# Designing an antibody Fv against a DUF4440 protein

The target is a DUF4440 domain-containing protein from Bacteroidota: MYTKTILLAIVALSSMLTTRTLAQGKEQAAVAQAVQQLKQLMIDPDKAKLESLASDDLSYGHSTGKIEDKKAFVEALTSGSSDFKTIDLTEETITVVDNTAMVRHKLMAETANDGKPGQAKLAVLLVWVKQKGNWKLLARQAVKI

The starting Fv, with heavy (H:) and light (L:) chains each numbered sequentially: VH: QVQLQHSGGGLEQPGGSLRISCAASGFTLSTGYMSWVRQAPGKGLQWVSTIRLSRNAIHYADSVRGRFTVSRDTSKNMVYLQMNSLRVEDTALYYCVKGNFYLDFWGQGTLVTVSS VL: DIQMTQSPATLSVSPGETVTLSCRASQSVSKLLAWYRHKAGQAPMILVSGATTRASGAPARFSGSGYGTEFTLTITSLQSEDFAVYYCLQLYSYPLTFGQGTKVEVK

Here is the predicted structure of the unmutated complex.
């Protein structure tokens, strides 16, 4: 009696954990794809695509301590005051908790801010939220390394 | 698969004009870079021009600035090099090149000959 | 303008040998350097980007190293298709500039 009840509970729990693991993997892949889209838009900006990828509540923190909202973030990229020639992302981790994702990675870039050659080496935190089935960038903070 | 097909080469006189073309397939002319690189007979590779597609930013070598103009037609997926005030030293095999930043994918080139 | 100087100008070697080609920039170009192989009658082929990253489709016998002003391309176990001219290119600043080339020829 008790042995059959314990076995059924173990099987049910195992099935629920497997289903949650598959759903977690799907969401991690979707967030990873959104990160790659952000990288491409930082190199080759498109106003409409940037506005679609960013949350209206975006808080974008630079390594200098400067904070941009969504409008300022999009304008900085489209105007070239923030301009990335290349971006290399390494050491990436993605954690999904419900409708929120945290991404950490190292960012190395060759830049041309306002046409002036430069380089960036940053540790980055990204926070993503799932809104209406789409992952949107909610926050970013970088520090120099 | 990225492919670049050249057209429009030929023979021209000094002071003349010629337009050479590069048809792109396997990508759209919206991101990355398109470059022109040439090689004169018996010489090495020489950079001519680059357009950064997302910003429509165009740069020219000093030897061609003011005489050559890069343009594109996104509806036809074409890049053009308009060559005016041609000189004998412009004689070369001209390559169009596509890349994300580096010069990654090269066309087979088109020959431009400038002689009297 | 950044001048790129390649050495040697010509290298006579046998198939199967290992060779190292040098490229020097007149000022720092960071890692923004690429290597090309140019066989007669064919378009140039990228071998290395970012000074050290072997390009997709480039054979494993090619490797690049360097940063700033000094760069090398190493070719292990030369094959028949490797007898060609090799160019370095800096992409740090406009105008983009190639080295004058190193011709690798059969001994």
């Amino acid at each position: 009696m008790y042995t059959k009840t314990i076995l059924l509970a173990i099987v049910a729990l195992s099935s629920m954990l497997t289903t949650r693991t598959l759903a977690q993997g799907k969401e991690q892949a979707a967030v990873a794809q959104a990160v790659q889209q952000l990288k491409q838009l930082m190199i080759d900006p498109d106003k409409a695509k940037l506005e679609s990828l960013a949350s209206d509540d975006l808080s974008y923190g630079h390594s200098t301590g400067k904070i941009e909202d969504k409008k300022a973030f999009v304008e900085a990229l489209t105007s070239g005051s923030s301009d990335f020639k290349t971006i290399d992302l390494t050491e990436e981790t993605i954690t999904v908790v419900d409708n929120t994702a945290m991404v950490r990675h190292k960012l190395m870039a060759e830049t041309a801010n306002d046409g002036k050659p430069g380089q960036a080496k940053l540790a980055v935190l990204l926070v993503w939220v799932k809104q209406k089935g789409n992952w949107k960038l909610l926050a970013r903070q970088a520090v120099k390394i | 698969q990225v492919q670049l097909q050249h057209s429009g080469g030929g023979l021209e006189q000094p002071g003349g004009s010629l337009r050479i073309s590069c048809a792109a397939s396997g990508f759209t002319l919206s991101t990355g870079y398109m470059s022109w690189v040439r090689q004169a007979p018996g010489k090495g590779l020489q950079w001519v021009s680059t357009i950064r597609l997302s910003r429509n930013a165009i740069h020219y070598a000093d030897s061609v600035r003011g005489r050559f103009t890069v343009s594109r037609d996104t509806s036809k997926n074409m890049v053009y090099l308009q060559m005016n005030s041609l000189r004998v030293e412009d004689t070369a095999l001209y390559y169009c090149v596509k890349g994300n930043f580096y010069l990654d994918f090269w066309g087979q080139g088109t020959l431009v000959t400038v002689s009297s | 303008d950044i001048q790129m100087t390649q050495s040697p100008a010509t290298l006579s070697v046998s198939p199967g040998e290992t060779v190292t080609l040098s490229c020097r920039a007149s000022q720092s170009v960071s890692k923004l350097l690429a290597w090309y192989r140019h066989k007669a009658g064919q378009a140039p082929m990228i071998l290395v980007s970012g000074a050290t990253t072997r390009a997709s489709g480039a054979p494993a016998r090619f490797s690049g190293s360097g940063y700033g002003t000094e760069f090398t391309l190493t070719i292990t176990s030369l094959q028949s298709e490797d007898f060609a001219v090799y160019y370095c290119l800096q992409l740090y600043s406009y105008p983009l500039t190639f080295g004058q080339g190193t011709k690798v020829e059969v001994k």

All structures and binding effects here are computed estimates that no experiment has tested.

## Contacts with target D44, D83, E110 and P117

H:T31 in CDR-H1 rests against target D44, and H:S54 in CDR-H2 both touches and hydrogen-bonds to it. With H:T31L and H:S54R, would the binder be predicted to hold on more firmly?

No, far less firmly, and the starting design remains the current lead. The variant has no reliable modeled pose. Larger side chains may crowd D44, but neither edit can be blamed alone.

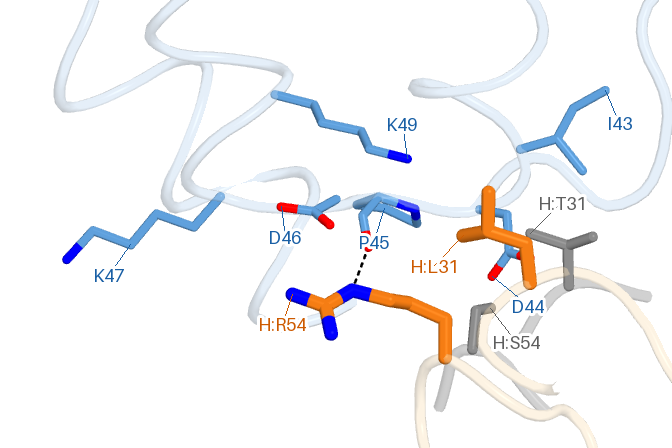
H:S54R and H:T31L near target D44 and P45, with old side chains gray, new ones orange and target residues blue. The close-ups each come from a single predicted structure, whose polar contacts are dashed; a bond that most other predictions lack is treated as absent in the text.

L:Y92 in CDR-L3 lies against target P117 and makes a backbone hydrogen bond to K85. Is L:Y92I worth pursuing for binding?

No, it is predicted to bind worse. Isoleucine keeps the backbone bond but loses P117, suggesting that a flat aromatic ring covers the proline better than a branched side chain.

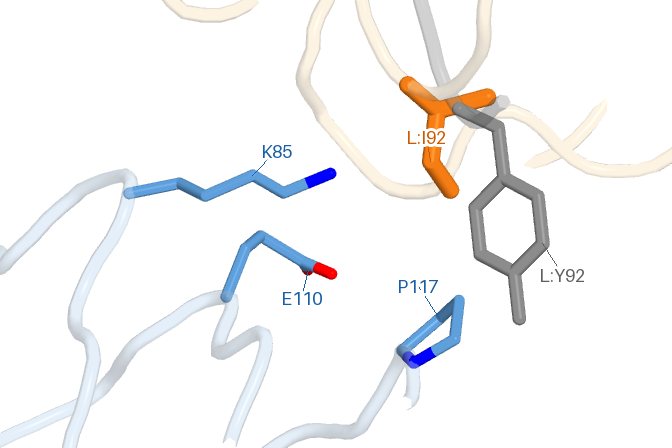
L:Y92I with target K85, E110 and P117.

In CDR-H2, H:R52 forms a salt bridge with target D83 and hydrogen-bonds to the I43 and F84 backbones, while H:A57 has no lasting contact. Do H:R52K and H:A57K together compromise recognition?

No, predicted recognition improves, and this variant becomes the current lead. H:K52 keeps the D83 and I43 interactions but not the F84 bond, and H:K57 makes no consistent contact. Nearby H:R55 settles against D83 and loses a bond to the T78 backbone. The slimmer lysine may fit better at H:52, though this pair cannot separate the edits.

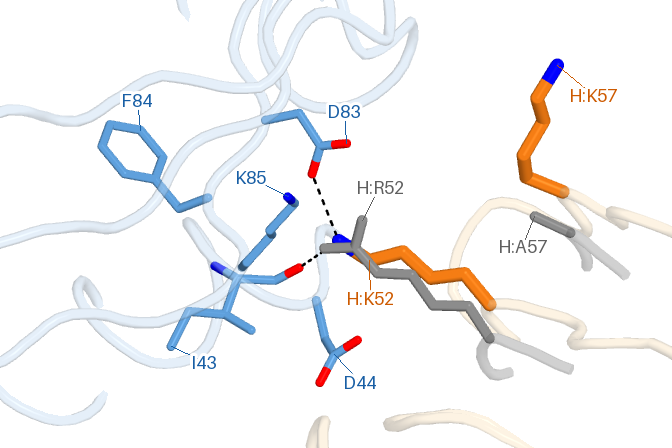
H:R52K and H:A57K with target I43, D83 and F84.

L:S30 in CDR-L1 hydrogen-bonds to target E110. Would L:S30W tighten the predicted grip?

No, it loosens it greatly, and the complex cannot be placed with confidence. Tryptophan removes the hydroxyl and is probably too bulky for this polar spot.

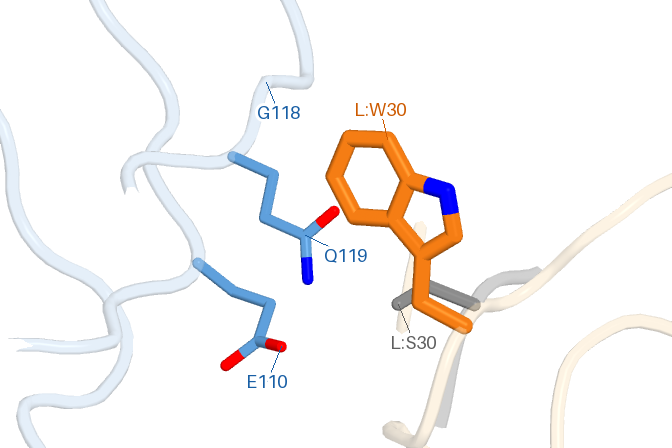
L:S30W with target E110, G118 and Q119.

## CDR-H2 and the loops facing target K85

H:R55 in CDR-H2 now touches target P45, G80 and D83, hydrogen-bonds to the L77 and S82 backbones, and forms a salt bridge with D83. Is H:R55I worth pursuing?

Yes, it is predicted to bind better and becomes the current lead. Isoleucine gives up the polar interactions and sits against P45 and T78. H:K52 regains the F84 bond, while L:S30 and framework residue L:Y67 gain hydrogen bonds to target Q119. A compact nonpolar group seems to suit this patch, perhaps letting the whole Fv seat better.

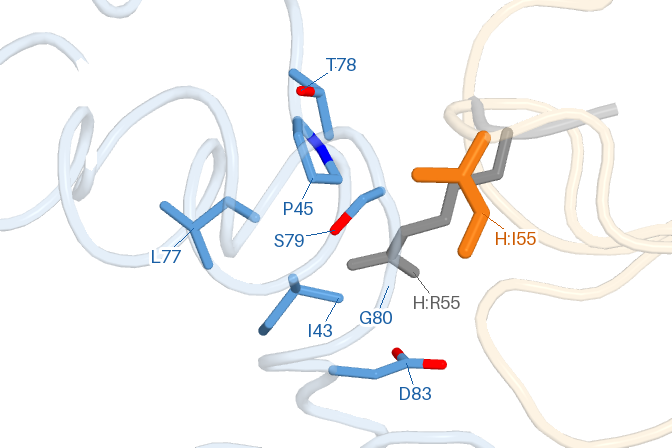
H:R55I with target P45, L77, T78 and D83.

L:L91 in CDR-L3 only grazes target K85. Does L:L91E compromise recognition?

No, predicted recognition is essentially unaffected, and the edit is not kept. Glutamate makes a backbone hydrogen bond to K85 but no salt bridge, so its charge apparently goes unused.

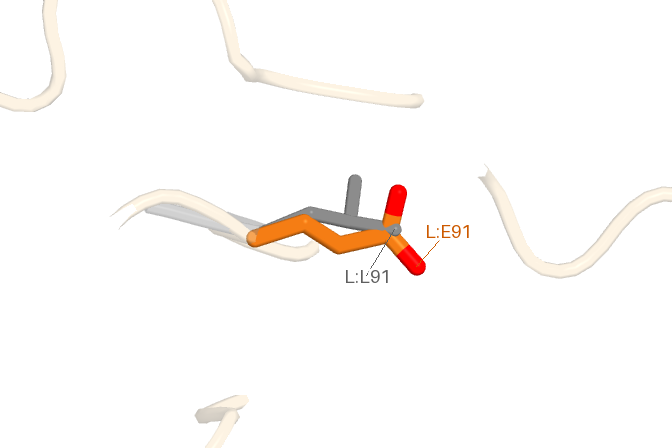
L:L91E, with no target residue near enough to draw.

H:F101 in CDR-H3 leans on target K85. With H:F101L, would the modeled binder hold on more firmly?

Yes, more firmly, and this variant becomes the current lead. Leucine keeps the contact, and L:L91 gains a backbone hydrogen bond to K85. The smaller hydrophobic side chain may let that target strand approach more closely.

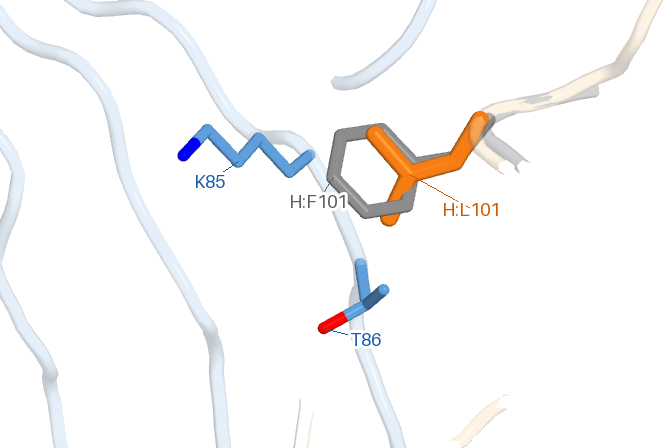
H:F101L with target K85 and T86.

H:T31 still rests on target D44, and H:K57 just brushes D114 and G115. Is the variant with H:T31S and H:K57R worth pursuing?

Not for binding, which is predicted to be about unchanged, so the current lead stays. Serine keeps the D44 contact. Arginine touches G80, D114 and G115, bonds to the G80 and A112 backbones, and forms a salt bridge with D83, against which H:K52 now also packs. These additions bring no net gain, possibly because immobilizing and desolvating arginine offsets them.

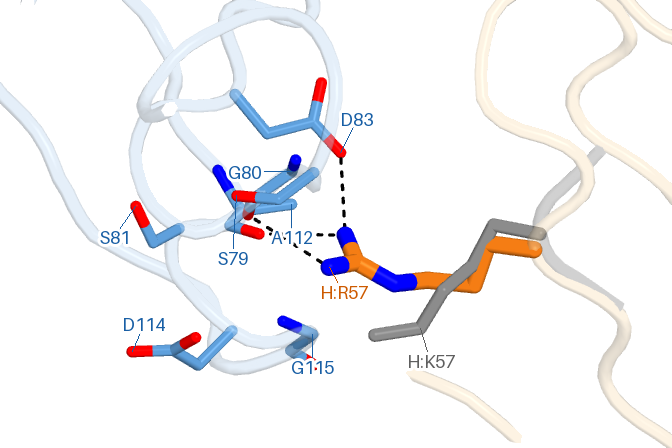
H:K57R with target G80, D83, A112, D114 and G115.

L:S93 in CDR-L3 makes only glancing contact with target K85 and P117. Does L:S93N compromise recognition?

No, it is about the same in the prediction, and serine stays. Asparagine lies against P117, but this small contact seems to add little.

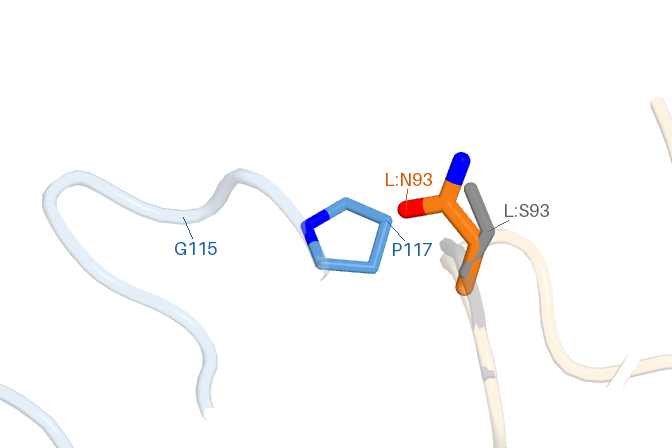
L:S93N with target G115 and P117.

L:Y92 still covers target P117 and bonds through its backbone to K85. Would L:Y92F give a firmer predicted hold?

No, about as firm as before, so tyrosine stays. Phenylalanine preserves both interactions. Together with the isoleucine result, this suggests that the ring matters and the hydroxyl is dispensable.

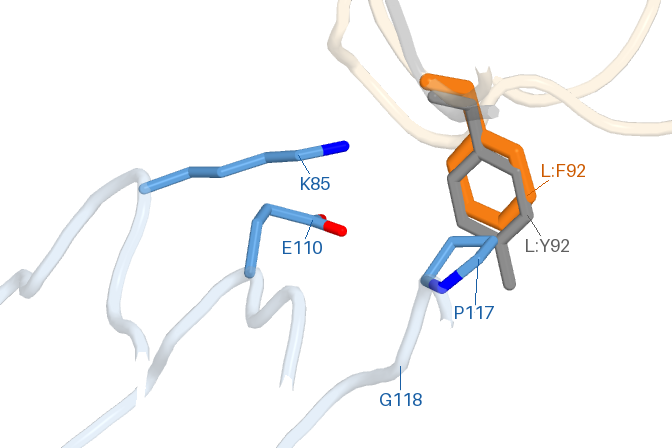
L:Y92F with target K85, P117 and G118.

## Around target P45, D83 and the neighboring strands

H:I55 sits against target P45 and T78. Is H:I55H worth pursuing?

No, it is expected to bind worse. Histidine hydrogen-bonds to D83 but loses both packing contacts, and H:S54 loses its bond to D44. As with arginine, reaching D83 from here seems less valuable than nonpolar packing.

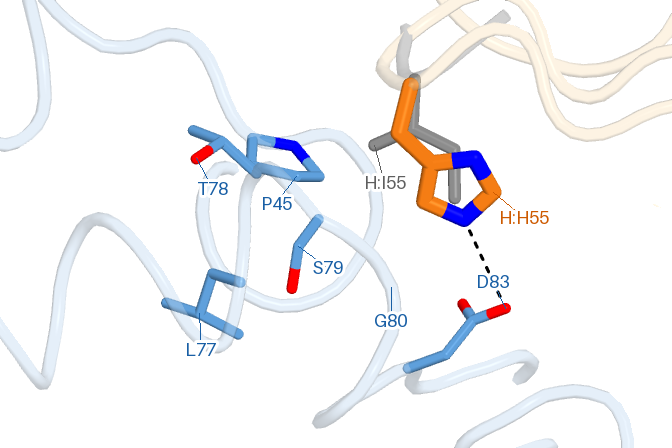
H:I55H with target P45, T78 and D83.

H:K52 pairs with target D83 and bonds to the I43 and F84 backbones. Does restoring arginine with H:K52R compromise recognition?

Yes, predicted recognition suffers, so lysine stays. Arginine makes the same interactions, which leaves the difference unexplained. Still, this single edit supports the idea that lysine contributed to the earlier paired gain.

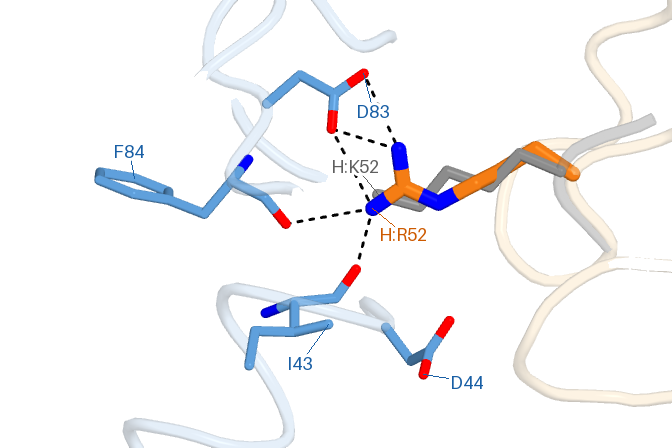
H:K52R with target I43, D83 and F84.

H:K52 holds those same partners, and L:L91 has its backbone bond to target K85. With both H:K52R and L:L91Q, would the modeled binder hold on more firmly?

No, far less firmly. Both positions keep their interactions, and L:K31 even gains contact with target E110. The drop exceeds that of H:K52R alone, so glutamine probably adds a cost in this combination, though the contacts do not show why.

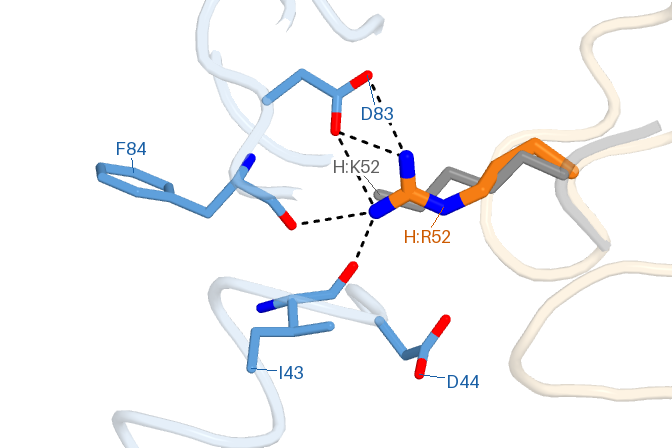
H:K52R with target I43, D44, D83 and F84.

H:G32 in CDR-H1 makes a backbone hydrogen bond to target D44, and L:L32 in CDR-L1 lies against K85 and E110. Is the variant with H:G32D and L:L32V worth pursuing?

No, predicted binding is far worse, and no dependable pose emerges. Aspartate could crowd and repel D44, while valine may be too short to reach its partners. Either or both could be responsible.

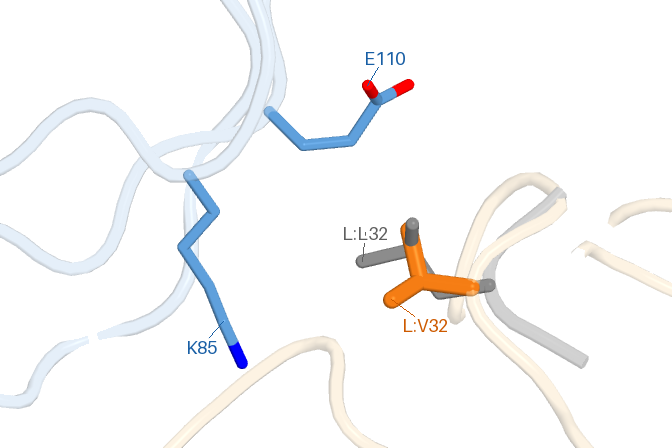
L:L32V with target K85 and E110.

H:S54 hydrogen-bonds to target D44 and nestles against D44 and P45. Does H:S54N compromise recognition?

Yes, severely, according to the prediction. Asparagine still touches both residues, but its hydrogen bonds go to their backbones. Serine's short hydroxyl probably fits D44 in a way that larger side chains cannot, which also agrees with the variant containing H:S54R.

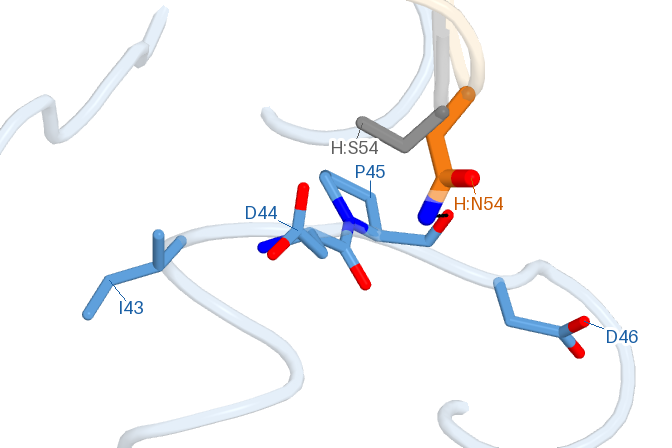
H:S54N with target D44 and P45.

H:L101 packs against target K85, while L:Y92 covers P117 and bonds to K85 through its backbone. Would H:L101K with L:Y92F give a firmer predicted hold?

No, a far weaker one, and the current lead stays. Phenylalanine keeps its contacts, but the new lysine touches T86 instead of K85. Since L:Y92F alone was neutral, H:L101K is the likely cause, perhaps through repulsion from K85.

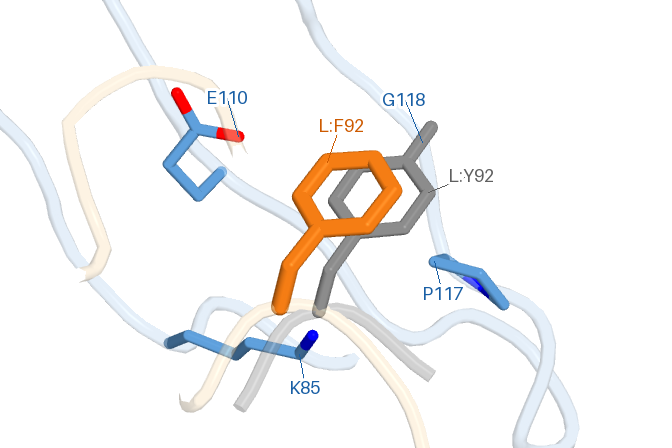
L:Y92F with target K85, E110 and P117.

## What the predictions favor

The best design carries H:R52K, H:R55I, H:A57K and H:F101L. It has a confidently modeled interface and is predicted to bind far better than the start.

Its sequence: VH: QVQLQHSGGGLEQPGGSLRISCAASGFTLSTGYMSWVRQAPGKGLQWVSTIKLSINKIHYADSVRGRFTVSRDTSKNMVYLQMNSLRVEDTALYYCVKGNLYLDFWGQGTLVTVSS VL: DIQMTQSPATLSVSPGETVTLSCRASQSVSKLLAWYRHKAGQAPMILVSGATTRASGAPARFSGSGYGTEFTLTITSLQSEDFAVYYCLQLYSYPLTFGQGTKVEVK

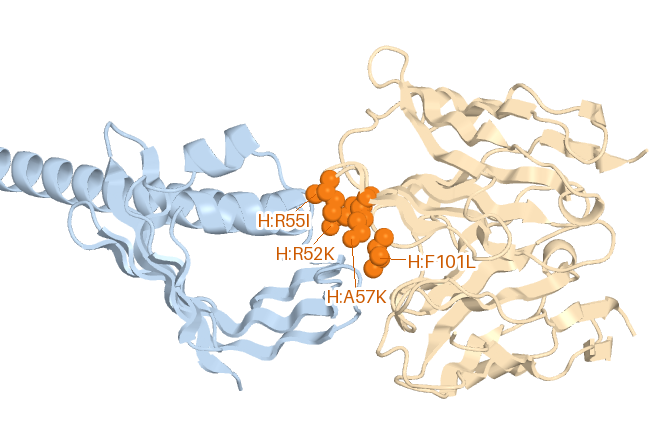
The final complex, with the target pale blue, the binder pale orange and side chains changed from the start as orange spheres.

Around target D44, the predictions favor small residues: serine at H:54 and, on evidence from paired edits only, glycine at H:32 and threonine or serine at H:31. Lysine is preferred to arginine at H:52, where it links D83 with the I43 and F84 backbones. Compact hydrophobic side chains suit the P45 and T78 patch (H:I55) and the flank of K85 (H:L101).

On the light chain, the models favor an aromatic ring at L:92 over target P117 and the small, polar L:S30 beside E110 and Q119. The best design also retains the L:K31 salt bridge to D88, L:L32 packing against K85 and E110, and backbone bonds from L:91 and L:92 to K85.

The predictions argue against added bulk at H:54 or L:30, positive charge at H:101, and trading nonpolar packing at H:55 for a bond to D83. Extra contacts, such as those from H:57 or L:93, do not by themselves bring better predicted binding.